Target, the cation tolerance protein CutA: MNQKYIVVYTTFPNRRIAEKVIDGLVNAKMAACGNIFTLFSIYRWQGEVEKTPEYGAFIKTKRSRYRAVEKYIKENHPYELPEIIAWDIGCGQRTYLNWINKVTD

Starting nanobody: QVQLQESGGGLVQAGGSLRLSCAASGTTVSTRNMGWYRQAPGKERELVAGIYKNGLIDYADSVKSRFTISRDNAKNTVYLQMNSLKPEDTAVYYCAALGPIKNKPEYWGQGTQVTVSS

In silico complex, binder last:
Amino acid sequence: MNQKYIVVYTTFPNRRIAEKVIDGLVNAKMAACGNIFTLFSIYRWQGEVEKTPEYGAFIKTKRSRYRAVEKYIKENHPYELPEIIAWDIGCGQRTYLNWINKVTD
Amino acid sequence: QVQLQESGGGLVQAGGSLRLSCAASGTTVSTRNMGWYRQAPGKERELVAGIYKNGLIDYADSVKSRFTISRDNAKNTVYLQMNSLKPEDTAVYYCAALGPIKNKPEYWGQGTQVTVSS
């Protein structure tokens, strides 16, 4: 049982901000890569069901970098309470996971 | 009681400039996410510019480089400097105080009309 890897998930109001944050994480070696995609969020707010188009990101990194990634996202996010959650990668292609470790600090 | 009051709208010829002001009471603009929105006739209200408590600023693609959002903490006021105005910028402009979840607007001003003549 060696290195642990995670996916960090967050959402953004537009593509420009999503790209800027993911670029920053990758350039600073806090993450190996981020996948950006379009989505619609459905959520309850102040007694109503709201629908909002957004951009999501799957950020692949090692578990030891979670706190750095969270801090960076919070500091560079337009929302006061951004969605930042993570889950473990239970299994994956060995060479790909090794690459995540090689390109992150 | 949060209150937002816009001012500075009017009629201006294409290529001209206007500066909108949003004076806030009941909230502090330096510690809250704030935005300028606009609504053209027959269209949905859209975000034009946001200024956030963490220091970030964001603009809609259609106004980038022409508009500048700023705030004066001593006057508790948010500004929108609009340069190189085009007829398509004609709209009612609204100031909004944004909530913590997904920047949903919590409070709106009354709006100020901006009309850009060709």
């Amino acid at each position: 049982m060696n290195q642990k890897y995670i996916v960090v998930y967050t959402t953004f109001p537009n593509r420009r901000i999503a790209e800027k944050v993911i670029d920053g994480l990758v350039n600073a070696k806090m993450a190996a890569c981020g996948n950006i995609f379009t989505l619609f969020s459905i959520y309850r707010w102040q007694g109503e069901v709201e629908k909002t188009p957004e951009y999501g990101a799957f950020i692949k990194t090692k578990r030891s970098r979670y706190r750095a990634v969270e801090k960076y996202i919070k500091e560079n996010h337009p929302y006061e309470l951004p969605e930042i959650i993570a889950w473990d990668i239970g299994c994956g292609q060995r060479t790909y996971l090794n690459w995540i470790n090689k390109v992150t600090d | 009681q949060v209150q937002l009051q816009e001012s500075g709208g009017g009629l201006v010829q294409a290529g001209g400039s206007l500066r909108l002001s949003c004076a806030a009471s009941g909230t502090t603009v330096s510690t809250r996410n704030m935005g300028w929105y606009r609504q053209a006739p027959g269209k949905e209200r859209e975000l034009v510019a946001g200024i956030y408590k963490n220091g970030l600023i964001d603009y809609a693609d259609s106004v980038k480089s022409r508009f500048t959002i700023s705030r004066d903490n001593a006057k508790n006021t948010v500004y929108l400097q609009m340069n190189s105005l085009k007829p398509e910028d004609t709209a009612v402009y609204y100031c909004a105080a944004l909530g913590p979840i997904k920047n949903k607007p919590e409070y709106w001003g009354q709006g100020t009309q901006v009309t850009v003549s060709s």

The site on CutA had two neighbouring parts. The binder's CDR1 and CDR2 met target residues N76 to E80, with binder D58 reaching target N14, R16 and I17. CDR3 lay against target Y43, W45 and Y79, with its lysines paired to target E50 and E54. Numbering is sequential along each chain, not an antibody scheme. All structures and binding effects here are computed estimates that experiments would still have to confirm.

In the first step, L56→R + I57→E + D58→S behaved as a weaker binder in the prediction. R56 gained hydrogen bonds to target N76 and the E75 backbone, while position 57 stayed out of contact. S58 lost the aspartate's salt bridge to target R16, hydrogen bond to N14 and packing on I17, which probably outweighed the gain.

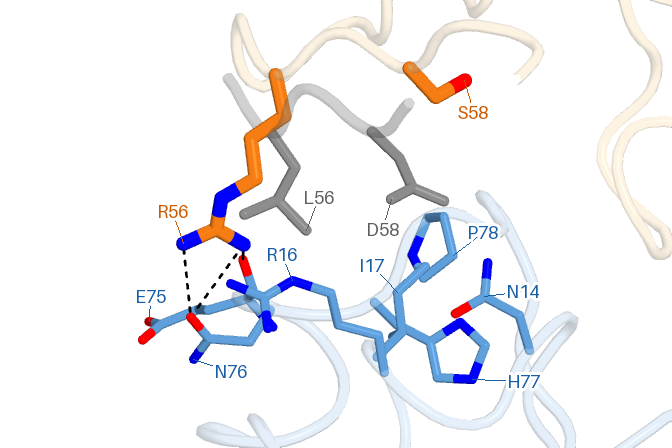
L56→R and D58→S near target N14, R16, I17 and N76, with old side chains gray, new ones orange and target residues blue. These views use one predicted model apiece and draw its polar contacts as dashes; the text counts only contacts that most of the models share.

With N33→D + Y52→F + I101→T, the complex was predicted to form far less readily. N33 had hydrogen-bonded to the backbone of target P78, and aspartate, which lacks the amide donor, only grazed it. F52 still rested on that proline, while the smaller T101 lost target L81.

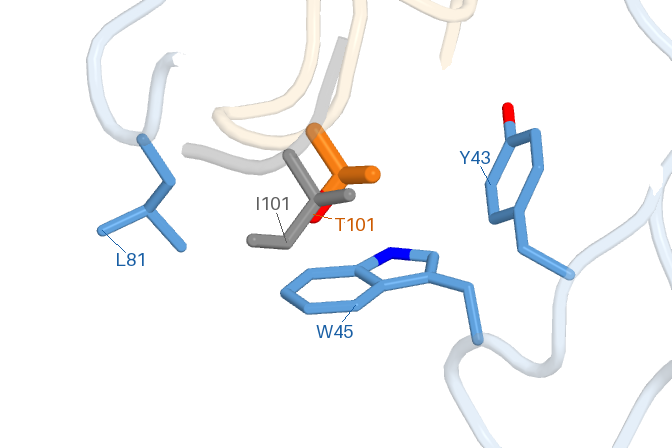
I101→T beside target Y43, W45 and L81.

L56→S + D58→Q + K104→M was modelled as affinity-reducing. S56 gave up packing on target N76 and H77, and Q58 made only glancing contacts. M104 lay against target Y43, W45 and E50, but neutral side chains at 58 and 104 meant two fewer salt bridges.

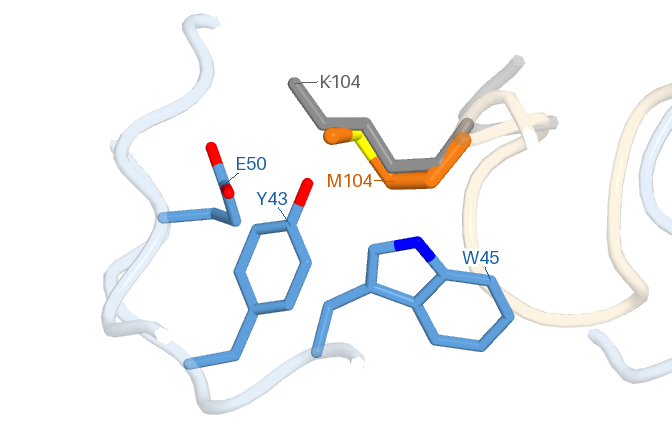
K104→M beside target Y43, W45 and E50.

Once I57→E + I101→F + K104→L was in the sequence, predicted affinity was lower. E57 again made no lasting contact. F101 and L104 both sat on target Y43 and W45, but lost target L81 and the E50 salt bridge, respectively. Extra hydrophobic surface apparently did not compensate.

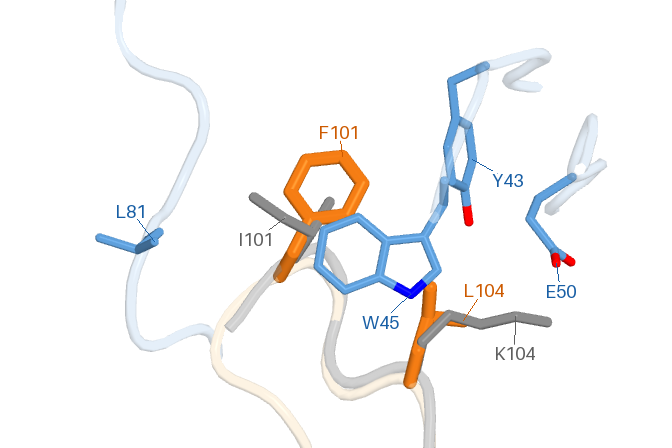
K104→L and I101→F among target Y43, W45, E50 and L81.

Next came L56→I + I57→T + K102→R, and computed affinity improved. R102 kept the lysine's packing on target Y43 and Y79 and its salt bridge to E54, while its broader guanidinium also reached E83. I56 added contact with target P78, and T57 had no stable partner. Binder K53 traded its salt bridge with target E80 for hydrogen bonds to the K74 and Y79 backbone. These mutations were carried forward together as the best design so far.

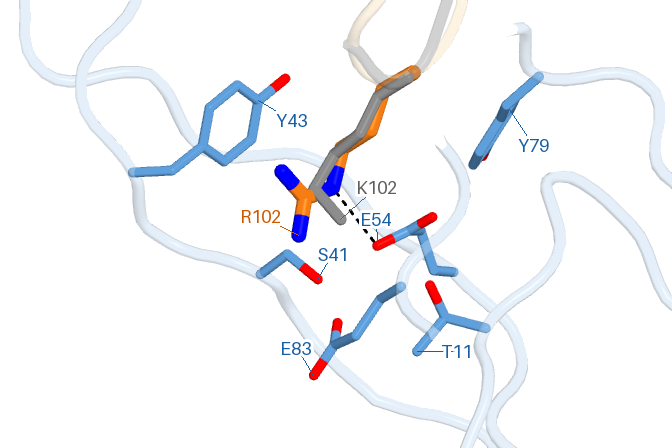
K102→R with target Y43, E54, Y79 and E83.

The expected affinity of N33→H + I56→Y + R102→I was far below that of the best design so far. No reliable binding arrangement emerged, so its contacts could not be read. Removing the charge that paired with target E54 and E83 was one plausible cause.

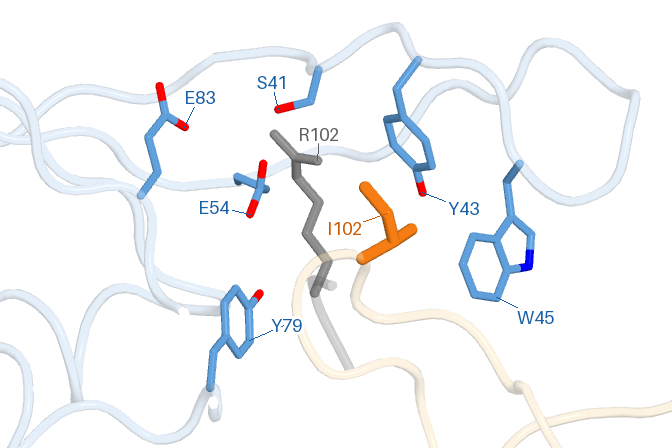
R102→I with target Y43, E54, Y79 and E83.

K53→R + P100→Q + I101→N behaved as an improved binder in the model. R53 hydrogen-bonded to the backbone of target K74 and H77 and lay against P78 and E80. Q100 gave up proline's backbone bond to target L81 but bonded to E80 and packed on W45. N101 lost target L81, yet hydrogen-bonded to Y43 and touched both Y43 and W45. Amides may suit this edge because they can rest on rings while satisfying polar groups.

Elsewhere, binder T57 gained a backbone bond to target K20 and binder K104 bonded to target T52, although R102 lost target E83. No single mutation could be credited. This became the best design so far, and the following steps built on it.

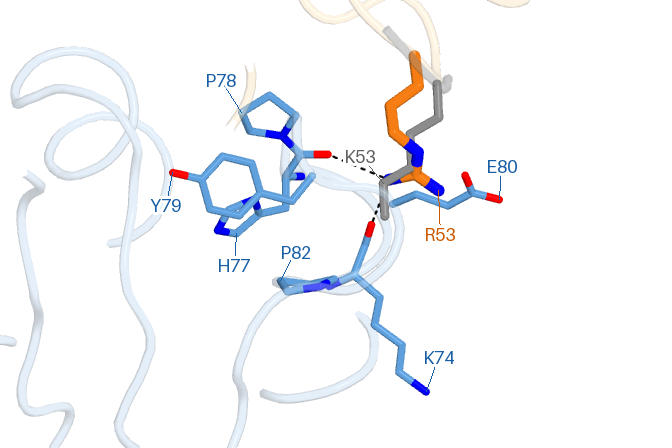
K53→R along target K74, H77, P78 and E80.

After R102→I + N103→L + K104→R, the complex was expected to form much less readily. I102 lost the salt bridge to target E54 and the packing on Y79, and L103 moved from target Y79 to P13 and P78. R104 kept the target E50 salt bridge but not the bond to T52, so conserving charge did not preserve everything lysine did.

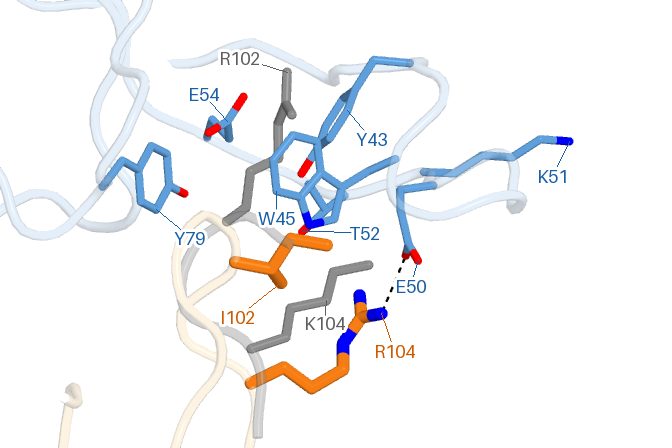
R102→I and K104→R near target Y43, E50, T52 and E54.

T57→I + N101→I + R102→K, which restored three starting residues, was predicted to reduce affinity. Position 57 lost its backbone bond to target K20. I101 regained target L81 but could not hydrogen-bond to Y43, and K102 kept target E54 while losing T52. Binder R53 also lost its backbone partners, suggesting that the two loops influenced each other's fit.

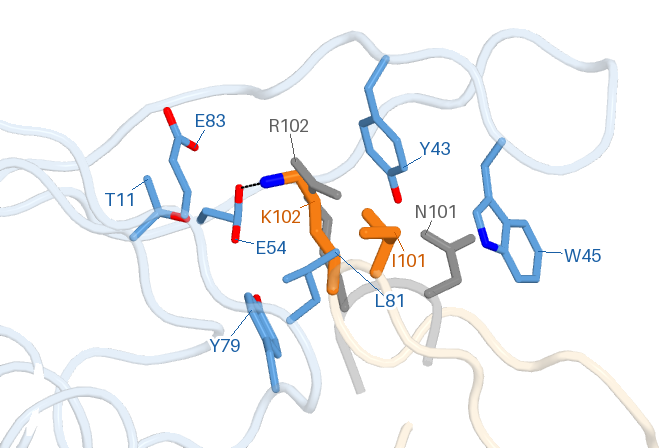
R102→K and N101→I near target Y43, W45, E54 and L81.

With Y52→N + I56→L + N103→L in place, modelled affinity was far lower, and the binder had no dependable placement. Y52 had covered target P78 and N103 had rested on target Y79. Disturbing both may have loosened the hold on that loop, whereas leucine at 56 had fitted in the starting design.

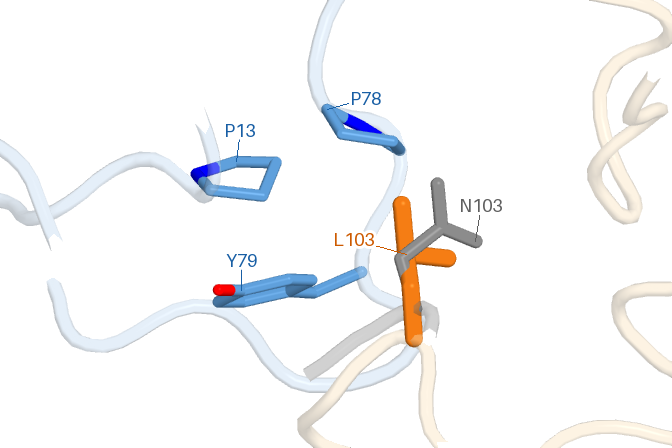
N103→L beside target P13, P78 and Y79.

For R53→P + Q100→T + R102→W, computed affinity worsened sharply, again without a trustworthy complex. Proline could not supply arginine's hydrogen bonds to the target backbone, and tryptophan had no charge for target E54. Either loss, or the shorter reach of T100, could have contributed.

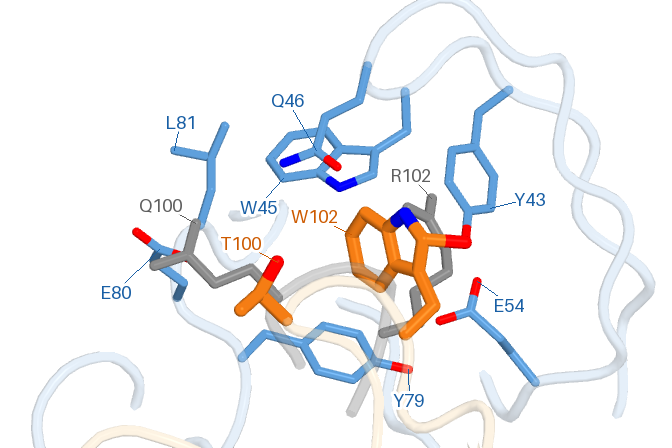
R102→W and Q100→T near target Y43, W45, E54 and E80.

N54→H + D58→M + R102→H appeared to have much lower predicted affinity than the best design so far. The binder shifted, and H54 kept its bond to the target E75 backbone while adding one to K74. However, M58 offered only packing on target P13 and I17, and H102 reduced the target E54 salt bridge to a hydrogen bond. Losing charge pairs on both sides of the site probably mattered more.

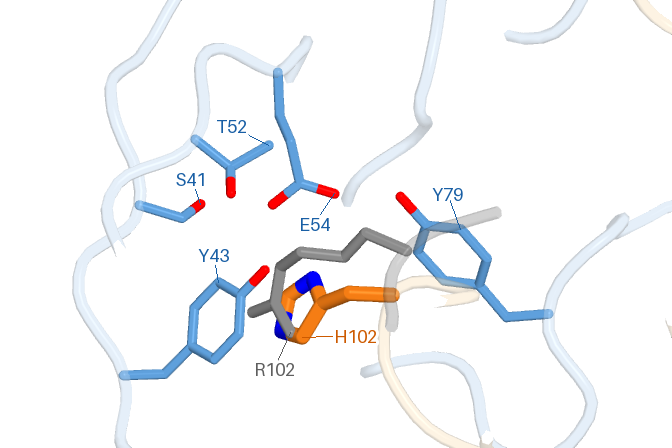
R102→H with target Y43, T52, E54 and Y79.

Y52→R + T57→H + R102→V behaved as a severely compromised binder in the calculation, which settled on no credible docking position. The mutations removed the ring over target P78 and put a short, uncharged residue opposite target E54, though their effects could not be separated.

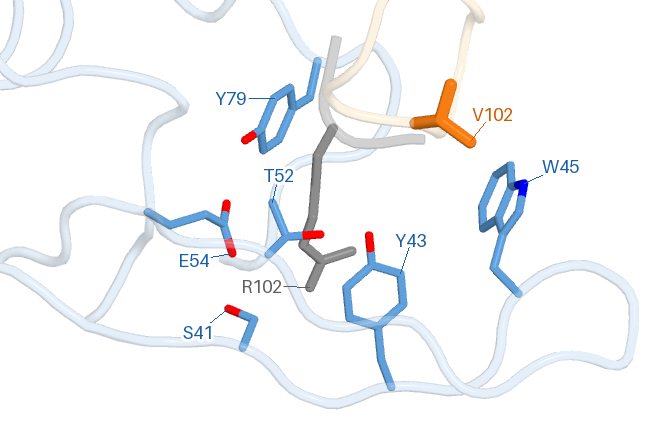
R102→V laid onto the earlier design's pose, near target Y43, E54 and Y79.

With R53→T + D58→E + Y59→L, the modelled complex formed far less readily and the binder moved. T53 no longer held the target, and position 59 lost its backbone bond to target R16. E58 touched target I17 but missed N14 and R16 despite keeping its charge, suggesting that aspartate's length mattered too.

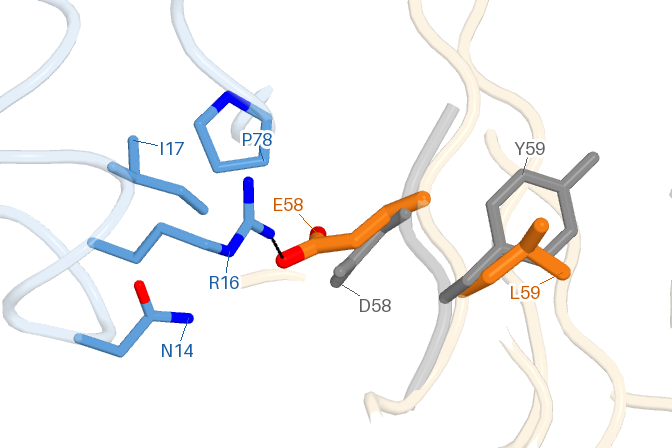
D58→E and Y59→L near target N14, R16 and I17, with the old binder laid onto the new pose.

N33→K + Y59→W + N101→G was predicted to be strongly affinity-reducing, and its placement was too uncertain to interpret. Glycine left no side chain for target Y43 and W45, and lysine may have been too long to replace N33 at the target P78 backbone.

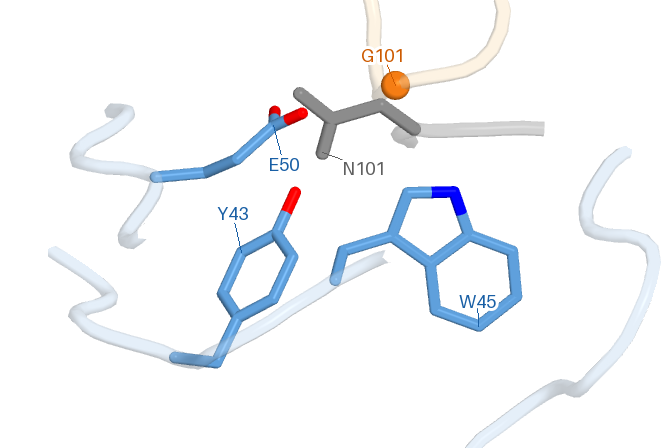
N101→G beside target Y43, W45 and E50.

Once R53→Y + I56→L + K104→M was introduced, expected affinity was much lower. L56 packed on target N76 and H77 as isoleucine had. Y53 touched target E80 but lost arginine's hydrogen bonds, and M104 only brushed target E50 and T52, making these two the likelier causes.

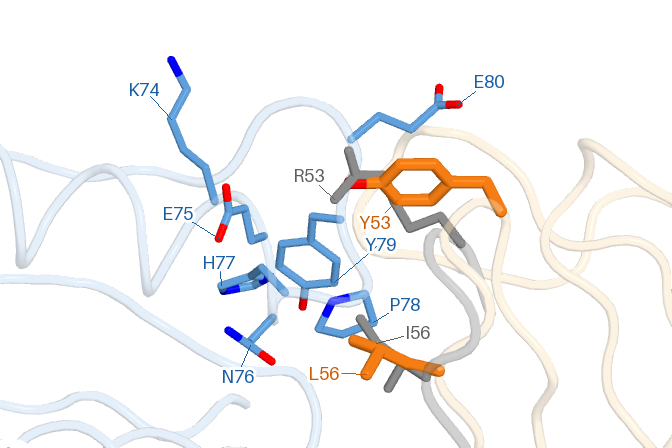
R53→Y and I56→L along target K74, N76, H77 and E80.

For T28→F + N101→I + R102→K, computed affinity fell steeply and the binder shifted. As with this CDR3 pair earlier, the hydrogen bond to target Y43 vanished and binder R53 lost target K74, H77 and P78. Position 28 had no lasting contact before or after, so the contacts did not explain the larger drop.

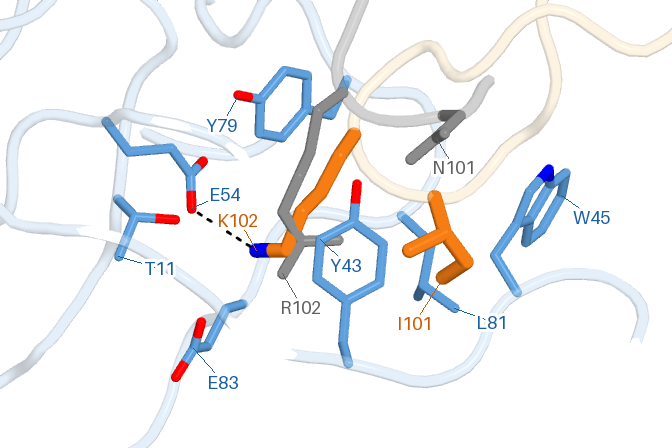
R102→K and N101→I among target Y43, W45, E54 and L81.

The overall best came from the seventh step and carried K53→R + L56→I + I57→T + P100→Q + I101→N + K102→R. It was predicted to bind far better than the start, with a confidently modelled interface.

Final design: QVQLQESGGGLVQAGGSLRLSCAASGTTVSTRNMGWYRQAPGKERELVAGIYRNGITDYADSVKSRFTISRDNAKNTVYLQMNSLKPEDTAVYYCAALGQNRNKPEYWGQGTQVTVSS

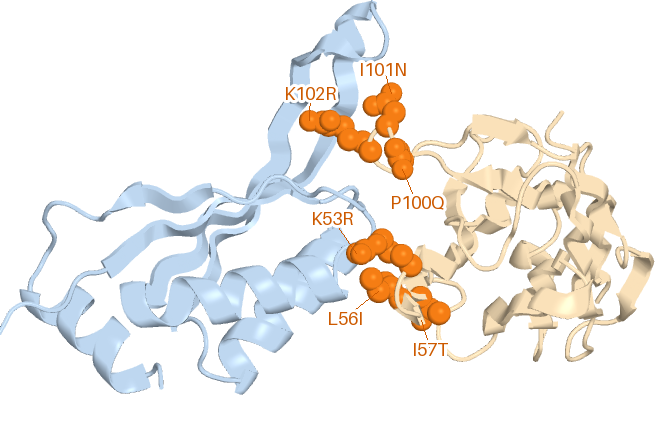
The whole final complex, with the target pale blue, the binder pale orange and side chains that differ from the start as orange spheres.

Because mutations always came in groups, each preference is an inference. The predictions favored three charge pairs: binder D58 with target R16, a long basic residue at 102 (preferably arginine) with target E54, and binder K104 with target E50. Along target K74 to E80, they favored hydrogen bond donors to the backbone (binder N33, R53 and N54), with binder Y52 on the proline, an aliphatic residue at 56 and N103 against target Y79. Beside target Y43, W45 and E80, they favored the amides of binder Q100 and N101, while binder T57 and Y59 added backbone bonds to the target helix carrying R16 and K20.

The predictions argued against neutral residues at binder 58, 102 or 104, and against trading polar contacts for hydrophobic bulk. Even the conservative D58→E and K104→R lost hydrogen bonds, so this target appeared to want the right reach as well as the right charge.